# Shaping a nanobody against a DUF433 protein

The target, a DUF433 domain-containing protein from a Dehalococcoidia bacterium, or possibly one domain of it: MEKIVEDFIEIGPDGTAYLRGTDIAVADIIFVYNNSGGSFAAIARHFPELSEEQVDAAFLYFEENTAQVYRDLSNRY

The starting nanobody: QVQLQESGGGLVQPGGSLRLSCIASGRTSDIFALGWFRQVPGKERTFVSGIDARDDSTYYVNSVKGRFTISRDRAKNTVYLQMNSLKPEDTAVYYCAAQVRRTREGYWGQGTQVTVSS

The predicted pose of the binder on its target:
């Protein structure tokens, strides 16, 4: 696991991967990205409180933990 | 760069079946996630099913569990969605999606129409 992921991602009590210090799941970012046809601008509009670093960490987490993020997507959407 | 092409959509009656195919080409060795999304006109795309490209683990939204099966032929770079027991609520344009390592880029096909109507 890369240092950037450890700094930005935490597993919540429900087993969902969240951006640290938020209620925003990695799955939520992936959902918005996919629903917008692959738009980072859509992520920024939907989650204006997130930094580019947080969004980058979410995508890196998805790459490293694909199964978890797909489970989170299935549970939340 | 990855290109995706869906096929297999059509018109079927409720209770019928269709099998969607998605052929991937280009730099396909870097794909780590493949999936199917669907879109009803005027609505956003929604997740249907996904497959982890490394170990072929599969995932489904609850509304399609037991009816849809995602699978993959690694040699043909093709992902399938077998859709059984189709309902009018499944009517949508179905999109194949791929997520690629290192660039954090996602890719989409052009979509294939599935219509379930009596």
């Amino acid at each position: 696991m890369e240092k950037i992921v450890e700094d930005f991602i935490e597993i919540g009590p429900d087993g969902t991967a969240y951006l640290r210090g938020t209620d925003i799941a990695v799955a939520d970012i992936i959902f918005v990205y996919n629903n917008s046809g692959g738009s980072f601008a859509a992520i920024a509009r939907h989650f204006p409180e997130l930094s580019e670093e947080q969004v980058d960490a979410a995508f890196l987490y998805f790459e490293e933990n694909t199964a978890q993020v797909y489970r989170d997507l299935s549970n939340r959407y | 760069q990855v290109q995706l092409q869906e096929s297999g959509g059509g018109l079927v009656q409720p209770g019928g079946s269709l099998r969607l195919s998605c052929i991937a080409s280009g730099r396909t060795s870097d794909i780590f996630a493949l999936g199917w999304f669907r879109q009803v006109p005027g609505k956003e795309r929604t997740f249907v099913s996904g497959i982890d490209a490394r170990d072929d683990s599969t995932y489904y939204v609850n509304s399609v569990k037991g009816r849809f099966t995602i699978s993959r032929d690694r040699a043909k770079n093709t992902v399938y969605l077998q859709m059984n027991s189709l309902k009018p609520e499944d009517t949508a344009v179905y999109y194949c999606a791929a997520q690629v390592r290192r660039t954090r880029e996602g890719y989409w096909g052009q979509g294939t129409q599935v219509t379930v109507s009596s």

The site is mostly helical. It includes the target's Tyr33 to Ser36, Phe40, Val55, Asp56 and much of the stretch from Phe62 to Ser74, plus loop residues Gly37, Gly38 and Tyr77. Numbering is sequential along each chain and follows no antibody scheme.

All structures and binding effects here are computed, not measured. Each mutant is compared with the working design, the best one so far. At first that is the starting nanobody, which cannot be placed reliably on the target.

## The three CDR loops

Q: Is predicted binding preserved, improved or reduced following R54K in CDR2?

A: Preserved, so the working design stays. The binder's Lys54 hydrogen-bonds to the target's Thr66 and the backbone of Glu63. The original arginine has no dependable placement for comparison, and these bonds bring no clear advantage.

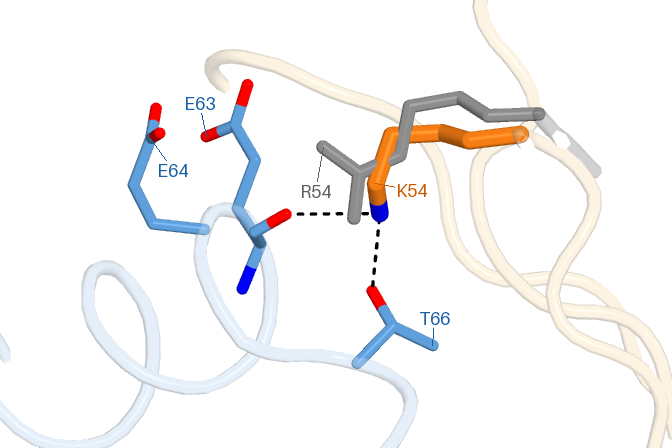
R54K near the target's Glu63, Glu64 and Thr66, with the old side chain gray, the new one orange and target residues blue. Only one of the repeated predictions is pictured each time, with dashes for its possible hydrogen bonds; the text goes by what most predictions agree on, which may be fewer bonds.

Q: Is F32K in CDR1 a neutral change for predicted binding?

A: No, it is detrimental. A flexible, charged chain replaces an aromatic ring. Neither version docks convincingly, so contacts cannot explain the loss.

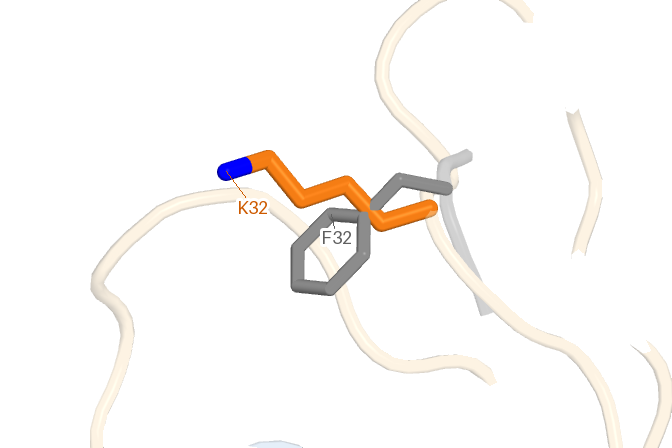
F32K, with the old binder laid onto the new pose and no target residue close enough to draw.

Q: If the L34I mutant were built, would this CDR1 variant be expected to outbind the working design?

A: Probably not; they would be about even. The substitution moves a branch in a hydrophobic side chain, the placement remains uncertain, and leucine stays.

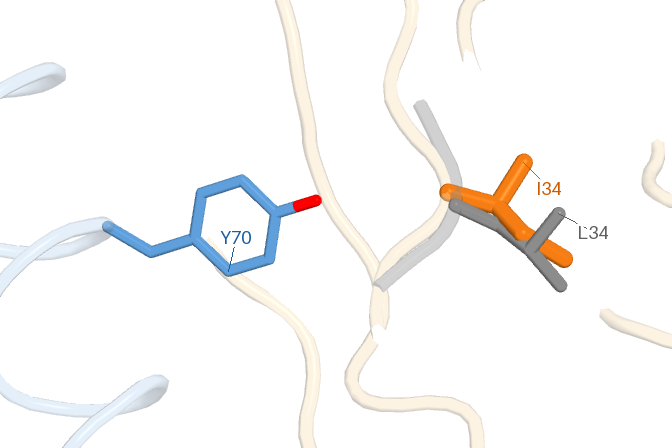
L34I and the target's Tyr70.

Q: Does D52M in CDR2 preserve, improve or reduce modelled binding?

A: It reduces it. A short acid gives way to a longer, nonpolar chain, but with both poses unresolved no particular contact can be blamed.

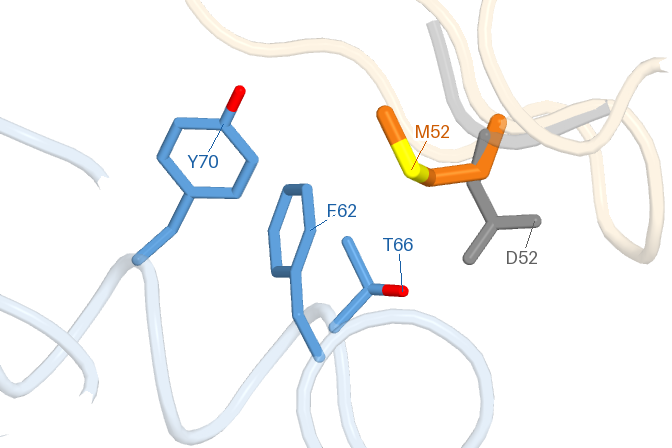
D52M near the target's Phe62, Thr66 and Tyr70, with the old binder laid onto the new pose.

Q: Is R104L in CDR3 neutral as far as predicted binding goes?

A: No, it hurts. The binder loses a positive charge, which may matter against this acidic target, though neither model is firm enough to show how.

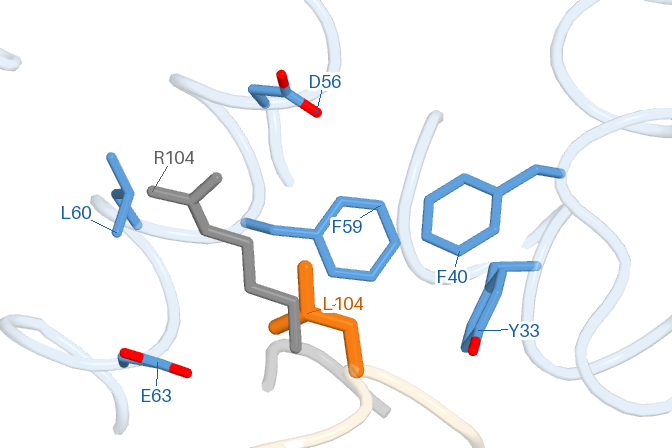
R104L near the target's Tyr33, Phe40 and Asp56.

## CDR2 and the arginines of CDR3

Q: Would a mutant with both D52N and T58A in CDR2 be expected to beat the working design?

A: Most likely yes, by a wide margin, and it becomes the working design. The nanobody now has a well-defined pose. Its Asn52 rests against the target's Thr66 and hydrogen-bonds to it, while its Ala58 grazes the target's Tyr70. A neutral amide suits a threonine hydroxyl, and a small alanine may leave room for the ring, but this mutant cannot separate the two effects.

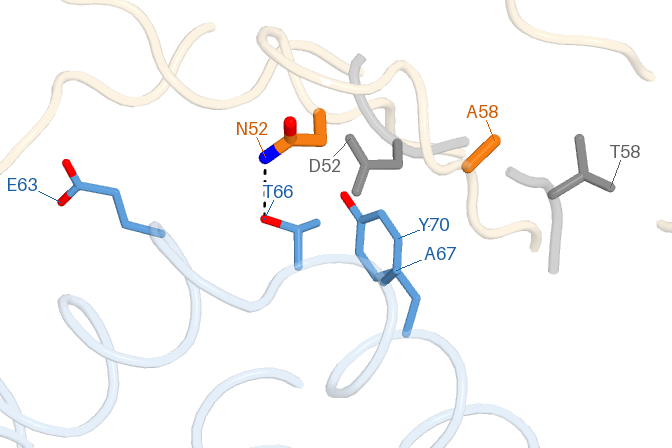
D52N and T58A near the target's Thr66, Ala67 and Tyr70.

Q: Is predicted binding preserved, improved or reduced by A58G together with Y59R?

A: Greatly reduced. In the working design, the binder's Tyr59 lies against the target's Tyr70, Leu73 and Ser74, and Ala58 brushes Tyr70. The mutant has no reliable placement. Losing the ring or loosening the backbone with glycine could each contribute.

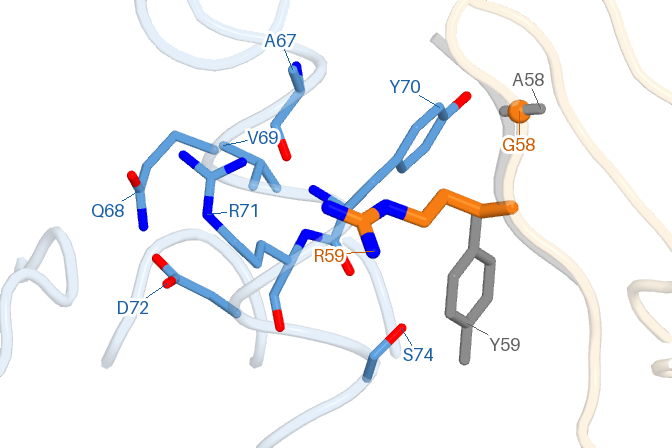
A58G and Y59R near the target's Tyr70, Arg71 and Ser74, with the mutant laid onto the earlier pose.

Q: Is pairing R102Y with R104F a neutral change in the prediction?

A: No, it is severely detrimental. The binder's Arg102 leans on the target's Leu60 and makes a backbone hydrogen bond to Glu63. Its Arg104 lies against the target's Phe40 and forms a salt bridge with Asp56. Aromatic replacements cannot supply that charge, and the defined pose disappears, although either substitution could be responsible.

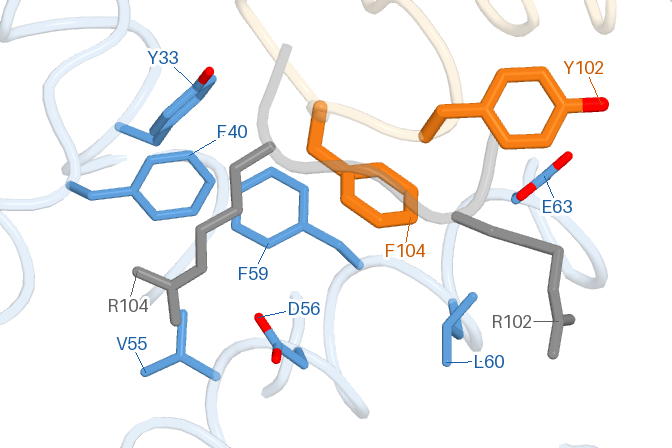
R102Y and R104F near the target's Phe40, Asp56, Leu60 and Glu63.

Q: If built, would the Y59W mutant be expected to bind better than the working design?

A: Probably not; it would fall far short. Tryptophan contacts the target's Tyr70 and Arg71 and hydrogen-bonds to Ser74 and the Tyr70 backbone, but gives up Leu73. The nanobody shifts. Its Phe47 and Gln99 gain contacts, while its Phe37 and Arg45 lose their hold on the target's Gly37. The larger ring seems to fit only at the expense of the overall arrangement.

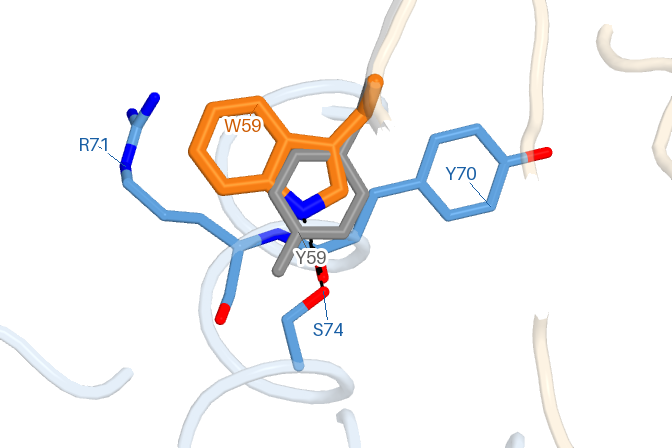
Y59W near the target's Tyr70, Arg71 and Ser74, with the old binder laid onto the new pose.

Q: Does N52M preserve, improve or reduce computed binding?

A: It reduces it sharply. Asparagine's hydrogen bond to the target's Thr66 goes, along with any trustworthy pose. Methionine has now fared poorly here in both backgrounds, suggesting a preference for a short, polar side chain.

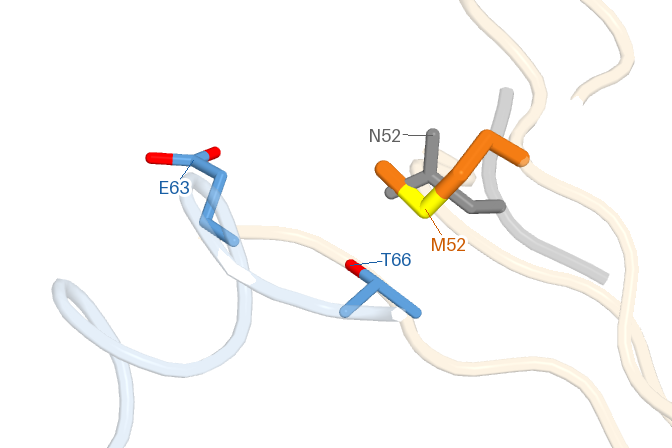
N52M near the target's Glu63 and Thr66.

Q: Is A58G combined with R104L neutral for predicted binding?

A: No, it is very damaging. The binder's Gly58 keeps no consistent contact, and its Leu104 only skims the target's Tyr33 and Phe40, with no salt bridge to Asp56. The pose shifts, making new contacts with the target's Phe31, Asn35 and Tyr70 but losing those to Gly37. The missing charge is a plausible cause, though the glycine may share the blame.

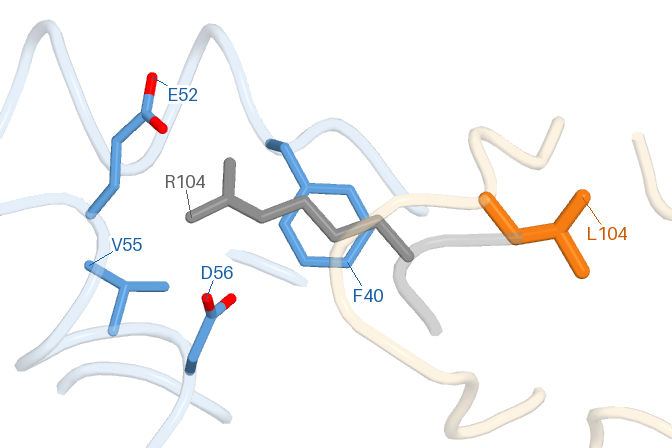
R104L near the target's Phe40, Val55 and Asp56.

Q: Would the Y59F mutant be expected to outperform the working design?

A: Probably not; it would fall short. Phenylalanine still meets the target's Tyr70 and Ser74 but exchanges Leu73 for Arg71, and the binder's Arg45 loses a hydrogen bond to the target's Gly37. Tyrosine's hydroxyl may help seat the ring, although it shows no hydrogen bond of its own.

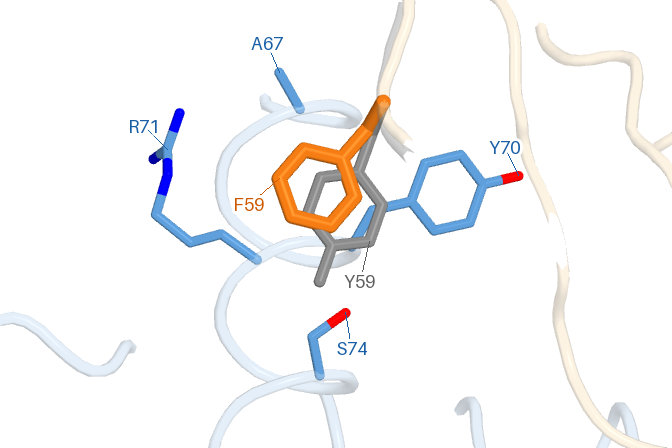
Y59F near the target's Tyr70, Arg71 and Ser74, with the old binder laid onto the new pose.

## Along CDR3 and across to Ser57

Q: Is modelled binding preserved, improved or reduced following R101I?

A: Greatly reduced. Isoleucine keeps arginine's contact with the target's Glu63 but cannot make its salt bridge to Glu64. The binder's Arg45 again drops a hydrogen bond to the target's Gly37. These neighboring glutamates appear to need a positive partner.

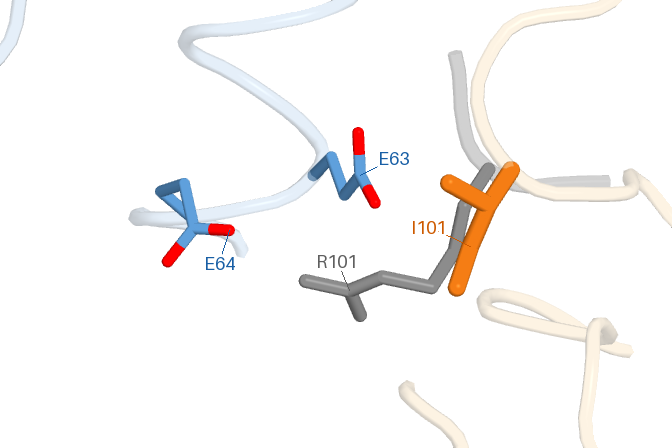
R101I near the target's Glu63 and Glu64.

Q: Is R102G a neutral substitution, as predicted?

A: No, it is detrimental. The backbone hydrogen bond to the target's Glu63 survives, but the side-chain contact with Leu60 goes. The binder's Arg104 gains a backbone bond to the target's Tyr33, while its Phe37 and Arg45 release the target's Gly37. Arginine may help through packing, charge or a less flexible backbone.

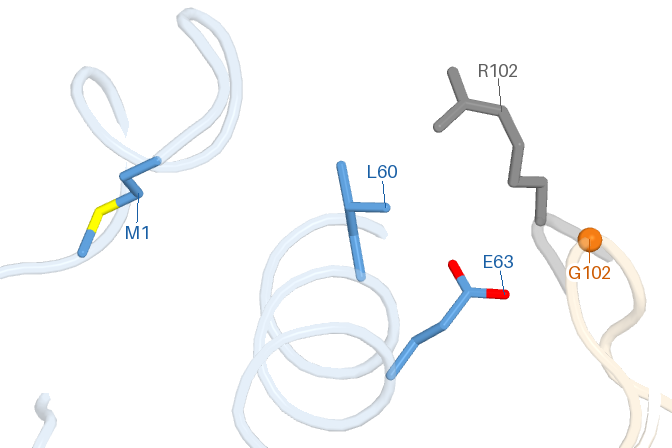
R102G near the target's Met1, Leu60 and Glu63.

Q: Assuming the S57G mutant were made, should it beat the working design in predicted binding?

A: Probably not; it would trail badly. The binder's Ser57 sits against the target's Ala67, and with glycine the docking becomes uncertain. That is a large effect for a small contact, so added flexibility in CDR2 may also matter.

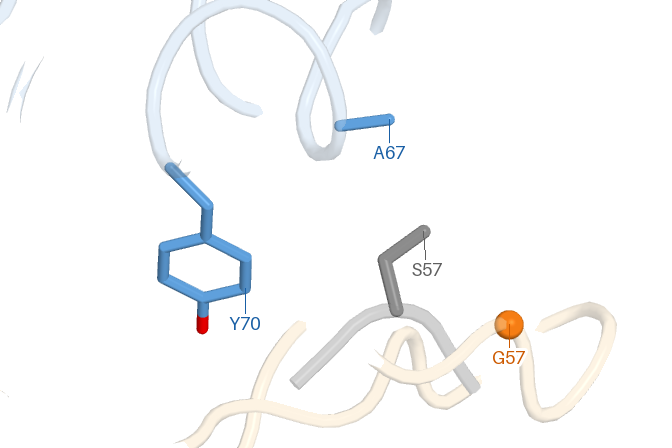
S57G near the target's Ala67 and Tyr70.

Q: Does G106L preserve, improve or reduce predicted binding?

A: It improves it, giving a new working design. Glycine has no lasting contact, whereas leucine settles against the target's Tyr33, and the binder's Arg104 gains a backbone hydrogen bond to that tyrosine. Covering the ring with a hydrophobic side chain apparently outweighs the losses: the binder's Phe37 leaves the target's Gly37, its Arg45 loses a hydrogen bond there, and its Asn52 loses the bond to the target's Thr66.

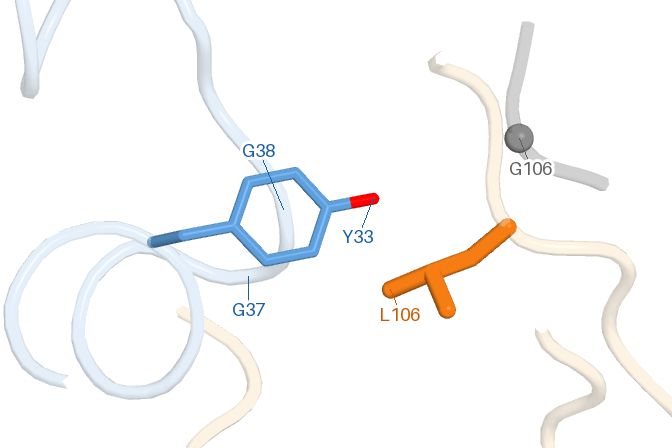
G106L near the target's Tyr33, Gly37 and Gly38.

## The CDR2 face

Q: Is N52D neutral as far as computed binding goes?

A: No, it is beneficial, and it is carried forward. Asparagine now only rests against the target's Thr66. Aspartate keeps that contact and adds a hydrogen bond to the backbone of the target's Ala67, which the binder's Ser57 also regains as a contact. Since this restores the starting residue, T58A may have driven the earlier gain, although Leu106 has since changed the setting.

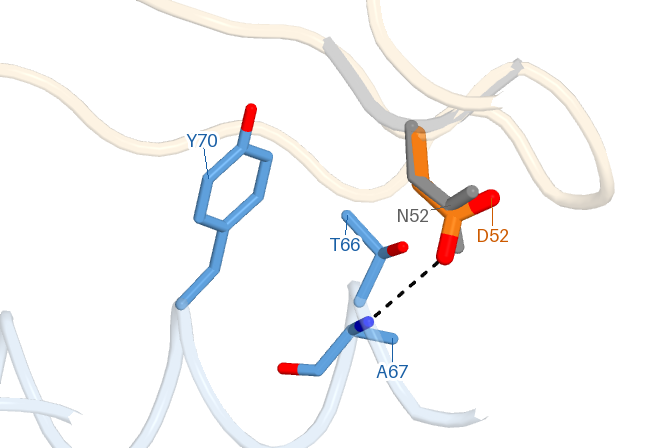
N52D near the target's Thr66, Ala67 and Tyr70.

Q: Would a mutant carrying G50L and A58W be expected to outbind the working design?

A: Probably not; it would fall far behind. The binder's Gly50 and Ala58 both lightly touch the target's Tyr70, and enlarging them leaves no dependable pose. Crowding around that ring is a likely explanation, from either position or both.

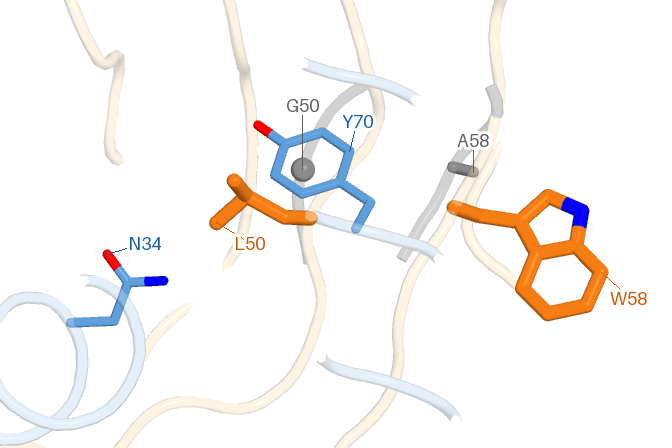
G50L and A58W near the target's Asn34 and Tyr70.

Q: Is predicted binding preserved, improved or reduced by I51L with Y59D?

A: Reduced. The binder's Leu51 grazes the target's Tyr70 much as isoleucine does. Its Asp59 still reaches that tyrosine but loses the target's Leu73 and Ser74. The contacts point toward the missing ring, though the substitutions are not tested separately.

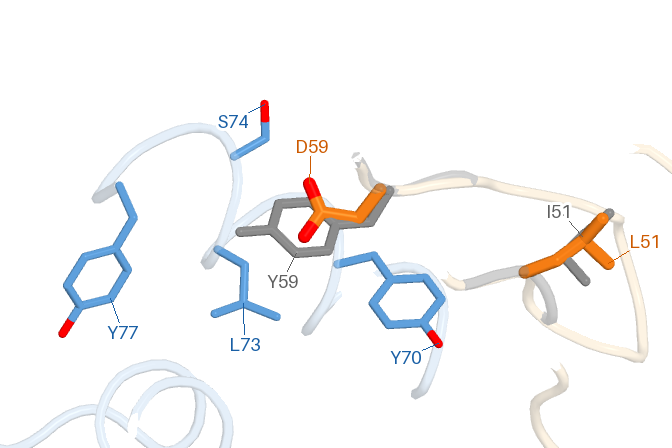
I51L and Y59D near the target's Tyr70, Leu73 and Ser74.

## What this target wants

The best design overall carries T58A and G106L, with position 52 back at aspartate. It has a well-defined modelled interface and is predicted to bind far better than the start.

Its sequence: QVQLQESGGGLVQPGGSLRLSCIASGRTSDIFALGWFRQVPGKERTFVSGIDARDDSAYYVNSVKGRFTISRDRAKNTVYLQMNSLKPEDTAVYYCAAQVRRTRELYWGQGTQVTVSS

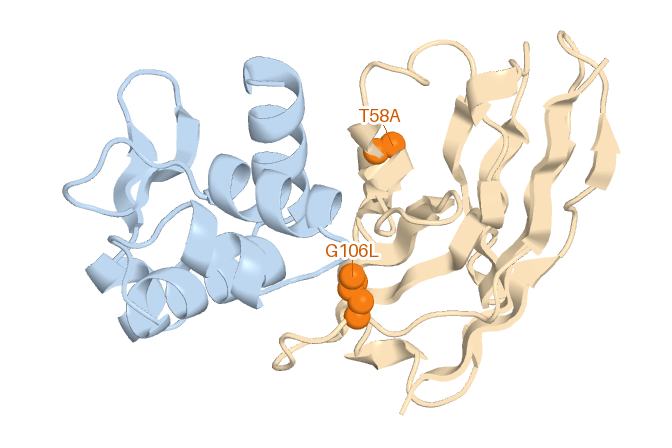
The whole final complex, with the target pale blue, the binder pale orange and side chains that differ from the start as orange spheres.

In CDR2, the predictions favor a short polar residue at 52, here aspartate, against the target's Thr66 and Ala67. They also favor serine at 57 and tyrosine at 59, the latter spanning the target's Tyr70, Leu73 and Ser74. Small residues at 50 and 58 appear to suit the space beside that Tyr70, though the evidence comes from paired substitutions.

In CDR3, they favor positive charge and hydrophobic cover. In the final model, the binder's Arg101 forms its salt bridge with the target's Glu63, to which Arg102 adds a backbone hydrogen bond. The binder's Arg104 pairs with the target's Asp56 and lies against Phe40. Its Leu106 covers the target's Tyr33, which also hydrogen-bonds to the binder's Gln99 and Arg104 backbone.

The binder's Phe32 contacts the target's Phe62, Glu63 and Thr66. Framework residues Phe37 and Glu44 to Phe47 hold the target's Asn34 to Gly37, partly through backbone hydrogen bonds, though no substitution tests them.

The predictions argue against lysine at 32, methionine at 52, glycine at 57, replacing Tyr59 even with another aromatic, adding bulk at 50 and 58 together, and stripping the charge from positions 101, 102 or 104.